# Antibody Fv variants against oxidized low-density lipoprotein receptor 1

The target was oxidized low-density lipoprotein receptor 1.

Target sequence: PCPQDWFWHEENCYLFSSDPFNWEKSQKNCLSLDAQLLKINSTADLDFIQKVISHSSSAFWMGLSKRKPNNTWLWEDGSPLMPQLFRLQGAVSQKYPSGTCAYIQRGAVFGENCALVAFSVCQKKANLLKAY

Starting Fv, with VH and VL each numbered sequentially: VH: QVQLVQSGAEVKKPGASVKVSCKASGYTFTIGLIHWVRQAPGQGLEWMGYIWARRNLTKYNEKFKGKATMTSDTSASTAYMELSSLRSDDTAVYYCARIGDENNGFEYWGQGTTVTVSS VL: DIVMTQSPSTLSASVGDRVTITCKASQSEYADKAWYQQKPGKAPKLLISDTTNLLSGVPSRFSGSGSGTEFTLTISSLQPDDFATYFCQQNGKFINTFGQGTKLEIK

All structures and binding outcomes here were computed, and none rested on an experimental measurement.

## VL and the target helix

The first candidate carried VL Asp32→Gln and scored below the starting design, which remained the reference. In CDR-L1, the aspartate had formed a salt bridge with Lys28 on a target helix. The glutamine variant could not be placed reliably on the target, so its contacts were unknown, but losing the charge opposite that lysine was a plausible cause.

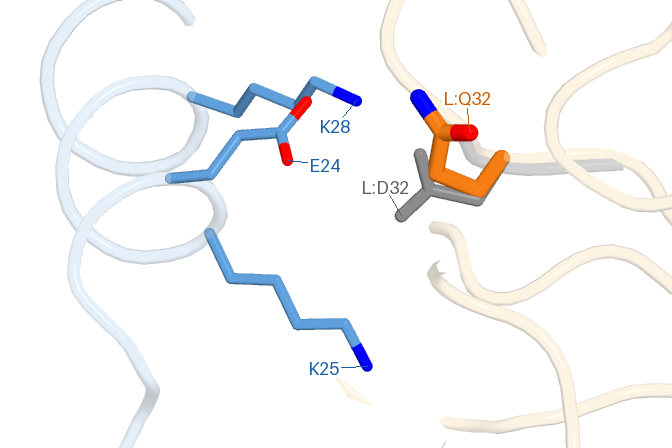
VL Asp32→Gln, overlaid on the reference pose, with the old side chain in gray, the new one in orange and target Glu24, Lys25 and Lys28 in blue. Throughout, dashed lines are the polar contacts of just the one model drawn; some don't hold up in repeat predictions, and the text doesn't count them.

With VL Phe94→Asn, in CDR-L3, the Fv was predicted to bind far more tightly, and this candidate became the reference. The phenylalanine had rested against target Phe21, Lys25 and Asn29. Asparagine kept the contact with Phe21 and formed hydrogen bonds to target Asp19 and Asn29, suggesting that a small amide suited this partly polar site better than a ring.

Nearby, VL Asn91 gained a backbone hydrogen bond to target Lys25, and VL Asp32 settled against target Lys28. The improvement came even though VL Asp50 now lay close to the like charge of target Glu24.

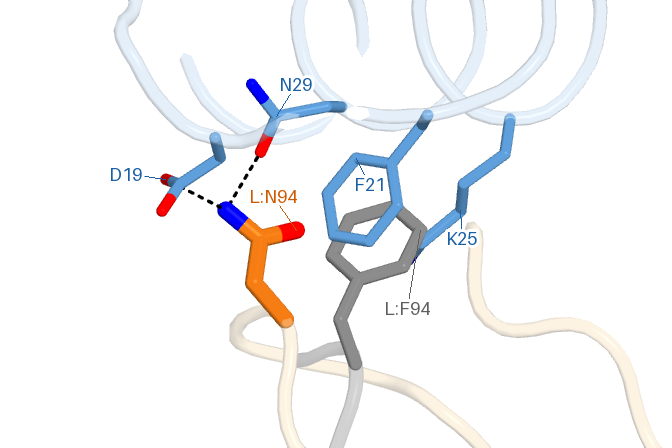
VL Phe94→Asn beside target Asp19, Phe21, Lys25 and Asn29.

## CDR-L3 and the other binding loops

A candidate pairing VH Arg55→Ala with VL Gly92→Tyr scored below the reference, and neither change was kept. The CDR-H2 arginine had donated a hydrogen bond to the backbone of target Ser57, whereas alanine made no lasting contact. The new tyrosine only grazed target Ser32, from a position where glycine had had no regular partner.

Elsewhere, VH Lys59 lost a salt bridge with target Asp19, and VL Asp32 lost its packing against target Lys28. New contacts from VH Asn104 to target Lys25 and from VL Asn94 to the backbone of target Pro20 apparently did not compensate. The cost could not be assigned to either change alone.

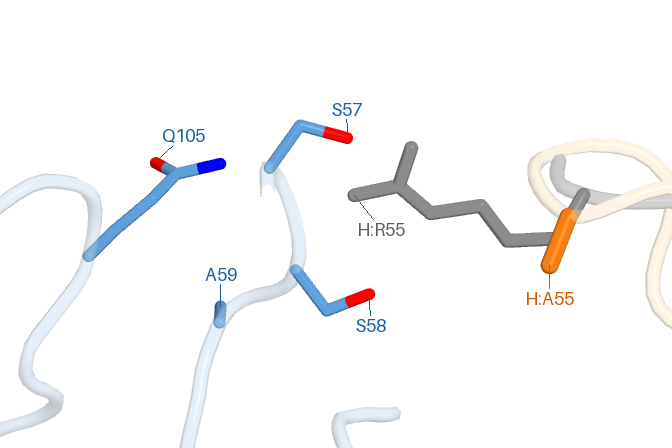
VH Arg55→Ala with target Ser57, Ser58, Ala59 and Gln105.

VL Asn94→Tyr was predicted to bind far more weakly, so the asparagine stayed. No dependable model of the complex emerged to show what replaced its hydrogen bonds to target Asp19 and Asn29. Both phenylalanine and tyrosine had now fared much worse than asparagine here, which suggested that an aromatic ring was too bulky, even with a polar hydroxyl.

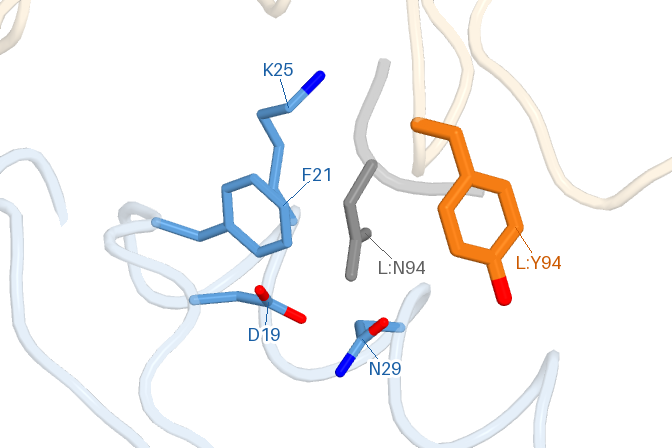
VL Asn94→Tyr among target Asp19, Phe21, Lys25 and Asn29.

VH Ile31→Asn and VL Asn91→Asp together scored above the reference, and both were carried forward. At VH position 31, either residue lay against target Leu116 and made a main-chain hydrogen bond with the backbone of target Val117. At VL position 91, aspartate kept the packing and backbone hydrogen bond with target Lys25, while a salt bridge replaced the other hydrogen bond to that lysine. The new charge pair was a plausible source of the gain, although neither change was tested alone.

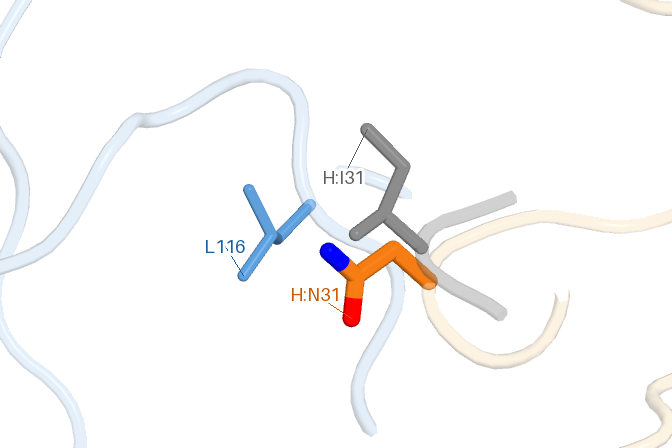
VH Ile31→Asn next to target Leu116.

The candidate with VL Asp91→Gln scored far below the new reference and was dropped. Glutamine only brushed target Lys25, giving up the salt bridge, the backbone hydrogen bond and the close packing. VL Asn94 also lost its contacts with target Asp19, Phe21 and Asn29. A short acidic side chain at VL position 91 therefore seemed to help seat the rest of CDR-L3.

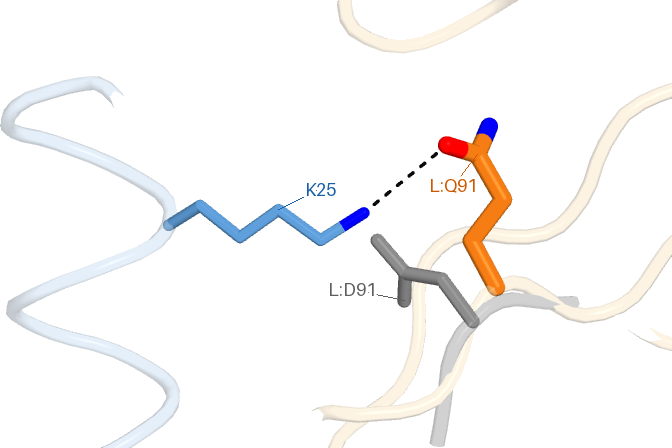
VL Asp91→Gln and target Lys25.

Combining VH Trp52→Val with VL Asp91→Glu gave an Fv predicted to bind far more weakly, and the reference stood. The tryptophan had spanned target Pro20, Val117, Ala118 and Phe119, a hydrophobic patch that valine was probably too small to cover. Glutamate retained the negative charge but added a methylene, which might have misaligned it with target Lys25. With two changes and no trustworthy bound structure, neither explanation could be confirmed.

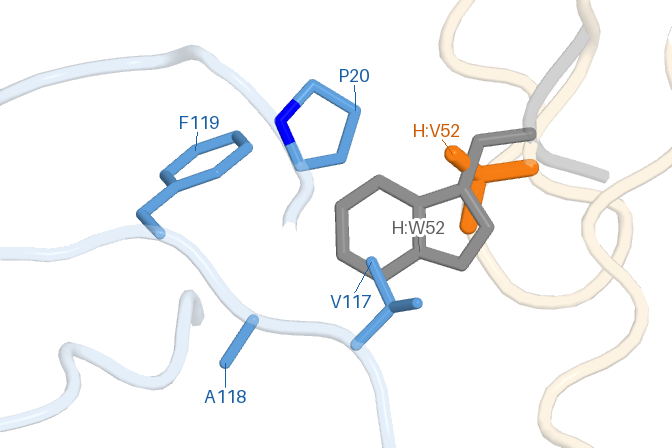
VH Trp52→Val with target Pro20, Val117, Ala118 and Phe119.

VL Asp32→Gly, also combined with VL Asp91→Glu, scored far below the reference and was not adopted. The two aspartates had formed salt bridges with target Lys28 and Lys25, respectively, so this candidate removed one carboxylate and shifted the other. Its position on the target was uncertain. VL Glu91 had now appeared in two large losses, but each time alongside a change that could have been damaging by itself.

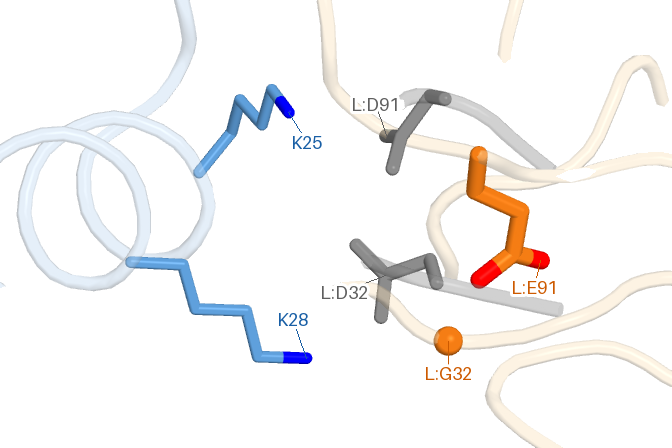
VL Asp32→Gly and VL Asp91→Glu, superimposed on the reference pose, with target Lys25 and Lys28.

## Packing contacts of CDR-H2, CDR-H3 and CDR-L1

VH Tyr50→Phe scored about level with the reference, which kept its tyrosine. Both rings lay against target Pro20. The hydroxyl thus appeared to add little to this CDR-H2 contact, in keeping with the tendency of aromatic rings to stack on proline.

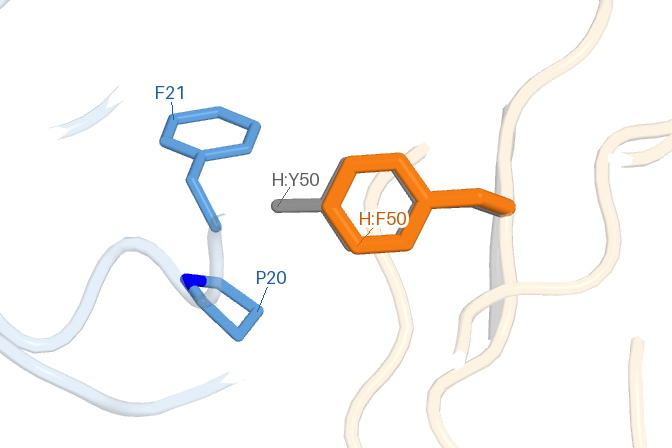
VH Tyr50→Phe beside target Pro20 and Phe21.

In CDR-H3, VH Glu102→Gln left predicted binding essentially unchanged and was not taken up. Glutamine touched target Pro97 just as glutamate had. The carboxylate had formed no salt bridge with the target, which probably explained why a neutral residue of similar shape served equally well.

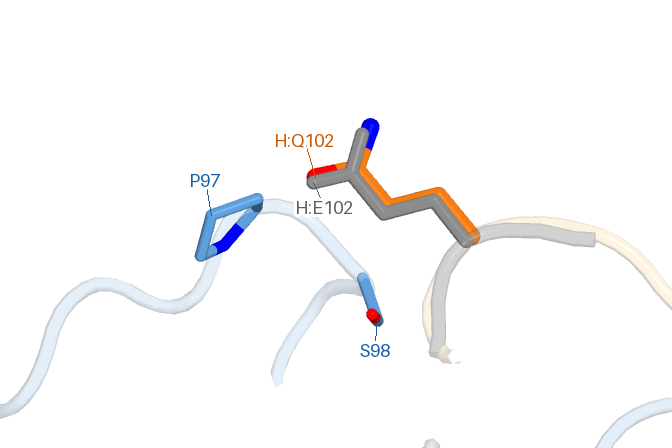
VH Glu102→Gln near target Pro97 and Ser98.

The VL Tyr30→Pro candidate was predicted to bind more weakly, and tyrosine was retained. Its ring had stretched along Lys28, Leu31 and Ser32 of the target helix, while proline reached only Ser32. The smaller contact surface was the likely cost, though proline might also have constrained the CDR-L1 backbone.

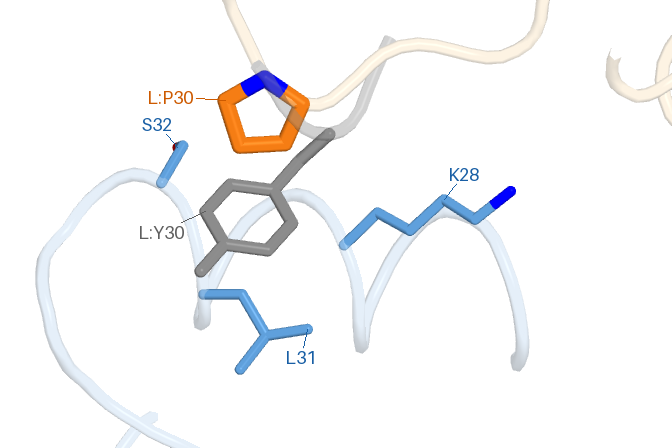
VL Tyr30→Pro alongside target Lys28, Leu31 and Ser32.

## VH and the target's strands and loops

VH Arg55→Tyr scored below the reference and was set aside. Arginine had hydrogen-bonded to target Ser58 and the backbone of Ser57. Tyrosine leaned on target Ser58 and Phe119 but made neither bond. Across the interface, VL Asp91 lost its packing and backbone hydrogen bond with target Lys25, while VH Asn104 gained contact with that lysine. Ring packing seemed a poor substitute for the arginine's polar contacts, and the Fv may have shifted to accommodate it.

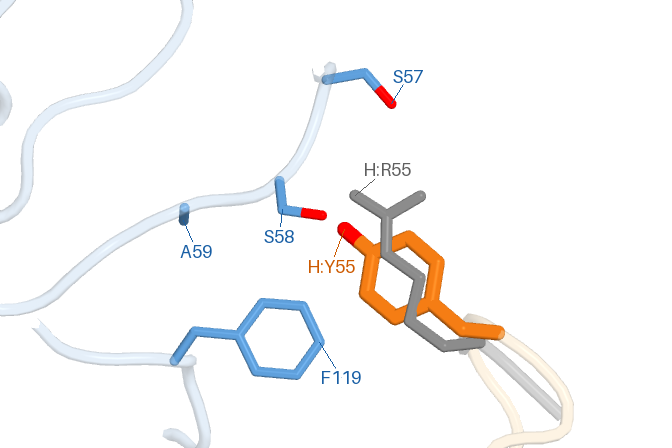
VH Arg55→Tyr with target Ser57, Ser58, Ala59 and Phe119.

A candidate carrying VH Gly32→Phe was predicted to bind more tightly and took over as the reference. This CDR-H1 glycine had made only glancing contact with target Val117, whereas phenylalanine packed against target Ala115. The ring probably helped by burying nonpolar surface that glycine, lacking a side chain, had left uncovered.

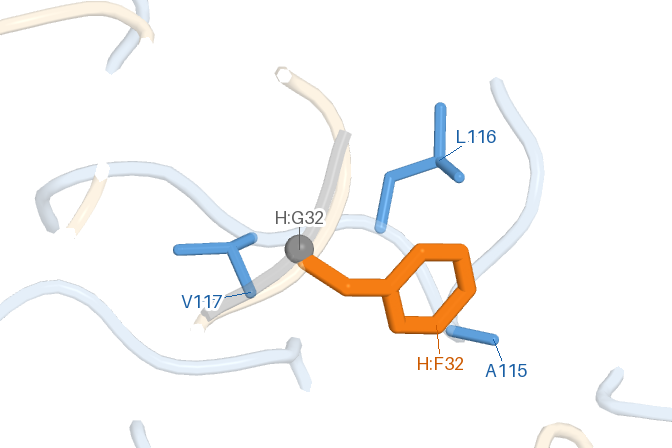
VH Gly32→Phe beside target Ala115, Leu116 and Val117.

With VH Glu102→Tyr, the Fv scored on a par with that reference, so glutamate remained. Tyrosine kept the contact with target Pro97 and extended it to Ser98. The added contact brought no clear predicted benefit, and the position appeared to tolerate acidic, amide and aromatic side chains alike.

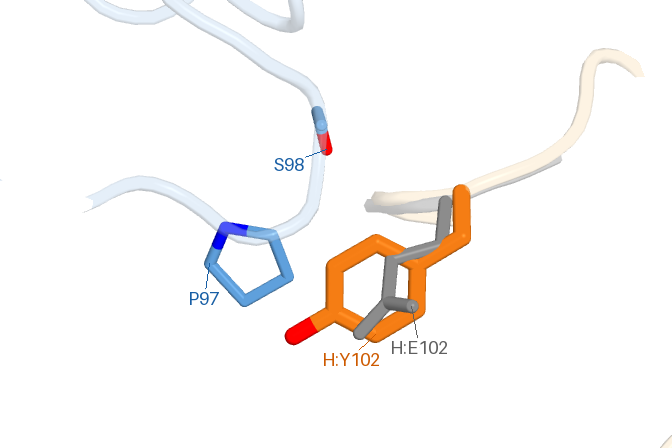
VH Glu102→Tyr next to target Pro97 and Ser98.

VH Trp52→Val together with VH Arg55→Leu was predicted to bind far more weakly, and both changes were discarded. In the reference, the tryptophan covered target Pro20 and Val117 through Phe119, while the arginine hydrogen-bonded to target Ser58 and lay against Phe119. No reliable binding geometry was found for the candidate. Losing both a broad ring and a polar side chain from CDR-H2 could have explained the result, but their shares could not be separated.

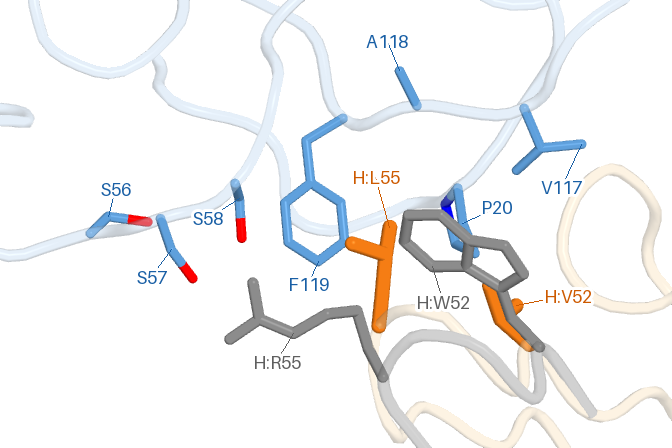
VH Trp52→Val and VH Arg55→Leu, overlaid on the reference pose, with target Pro20, Ser56 to Ser58 and Val117 to Phe119.

## The whole interface

The best design carried VH Ile31→Asn, VH Gly32→Phe, VL Asn91→Asp and VL Phe94→Asn. It was predicted to bind far more tightly than the starting Fv, and its interface was modelled with confidence.

Its sequence was: VH: QVQLVQSGAEVKKPGASVKVSCKASGYTFTNFLIHWVRQAPGQGLEWMGYIWARRNLTKYNEKFKGKATMTSDTSASTAYMELSSLRSDDTAVYYCARIGDENNGFEYWGQGTTVTVSS VL: DIVMTQSPSTLSASVGDRVTITCKASQSEYADKAWYQQKPGKAPKLLISDTTNLLSGVPSRFSGSGSGTEFTLTISSLQPDDFATYFCQQDGKNINTFGQGTKLEIK

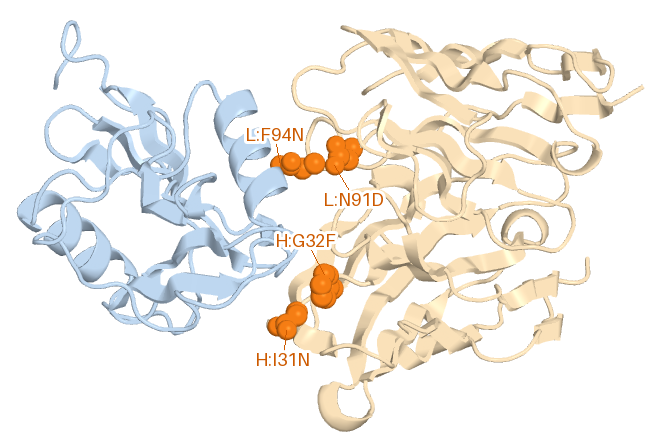
The final complex, with the target in pale blue, the Fv in pale orange and the side chains that differ from the start as orange spheres.

On the VL side, the predictions favored short acidic residues opposite the lysines of the target helix, with VL Asp32 facing Lys28 and VL Asp91 facing Lys25. They also favored a small amide at VL position 94, bonding to target Asp19 and Asn29, and the broad ring of VL Tyr30 along the helix.

On the VH side, they favored aromatic cover of the target's nonpolar surface, with VH Phe32 on Ala115 and either tyrosine or phenylalanine at VH position 50 on Pro20. VH Trp52 appeared important over target Pro20 and Val117 through Phe119, although it was only ever replaced in paired changes. Arginine, able to hydrogen-bond to the target loop at Ser57 and Ser58, did best among the residues tried at VH position 55. VH position 31 made the same contacts as isoleucine or asparagine, and VH position 102 was permissive.

The predictions argued against glutamine in place of VL Asp32 or Asp91, an aromatic ring at VL position 94, proline at VL position 30 and tyrosine at VH position 55. With less certainty, they also argued against lengthening VL Asp91 to glutamate or shrinking VH Trp52 to valine.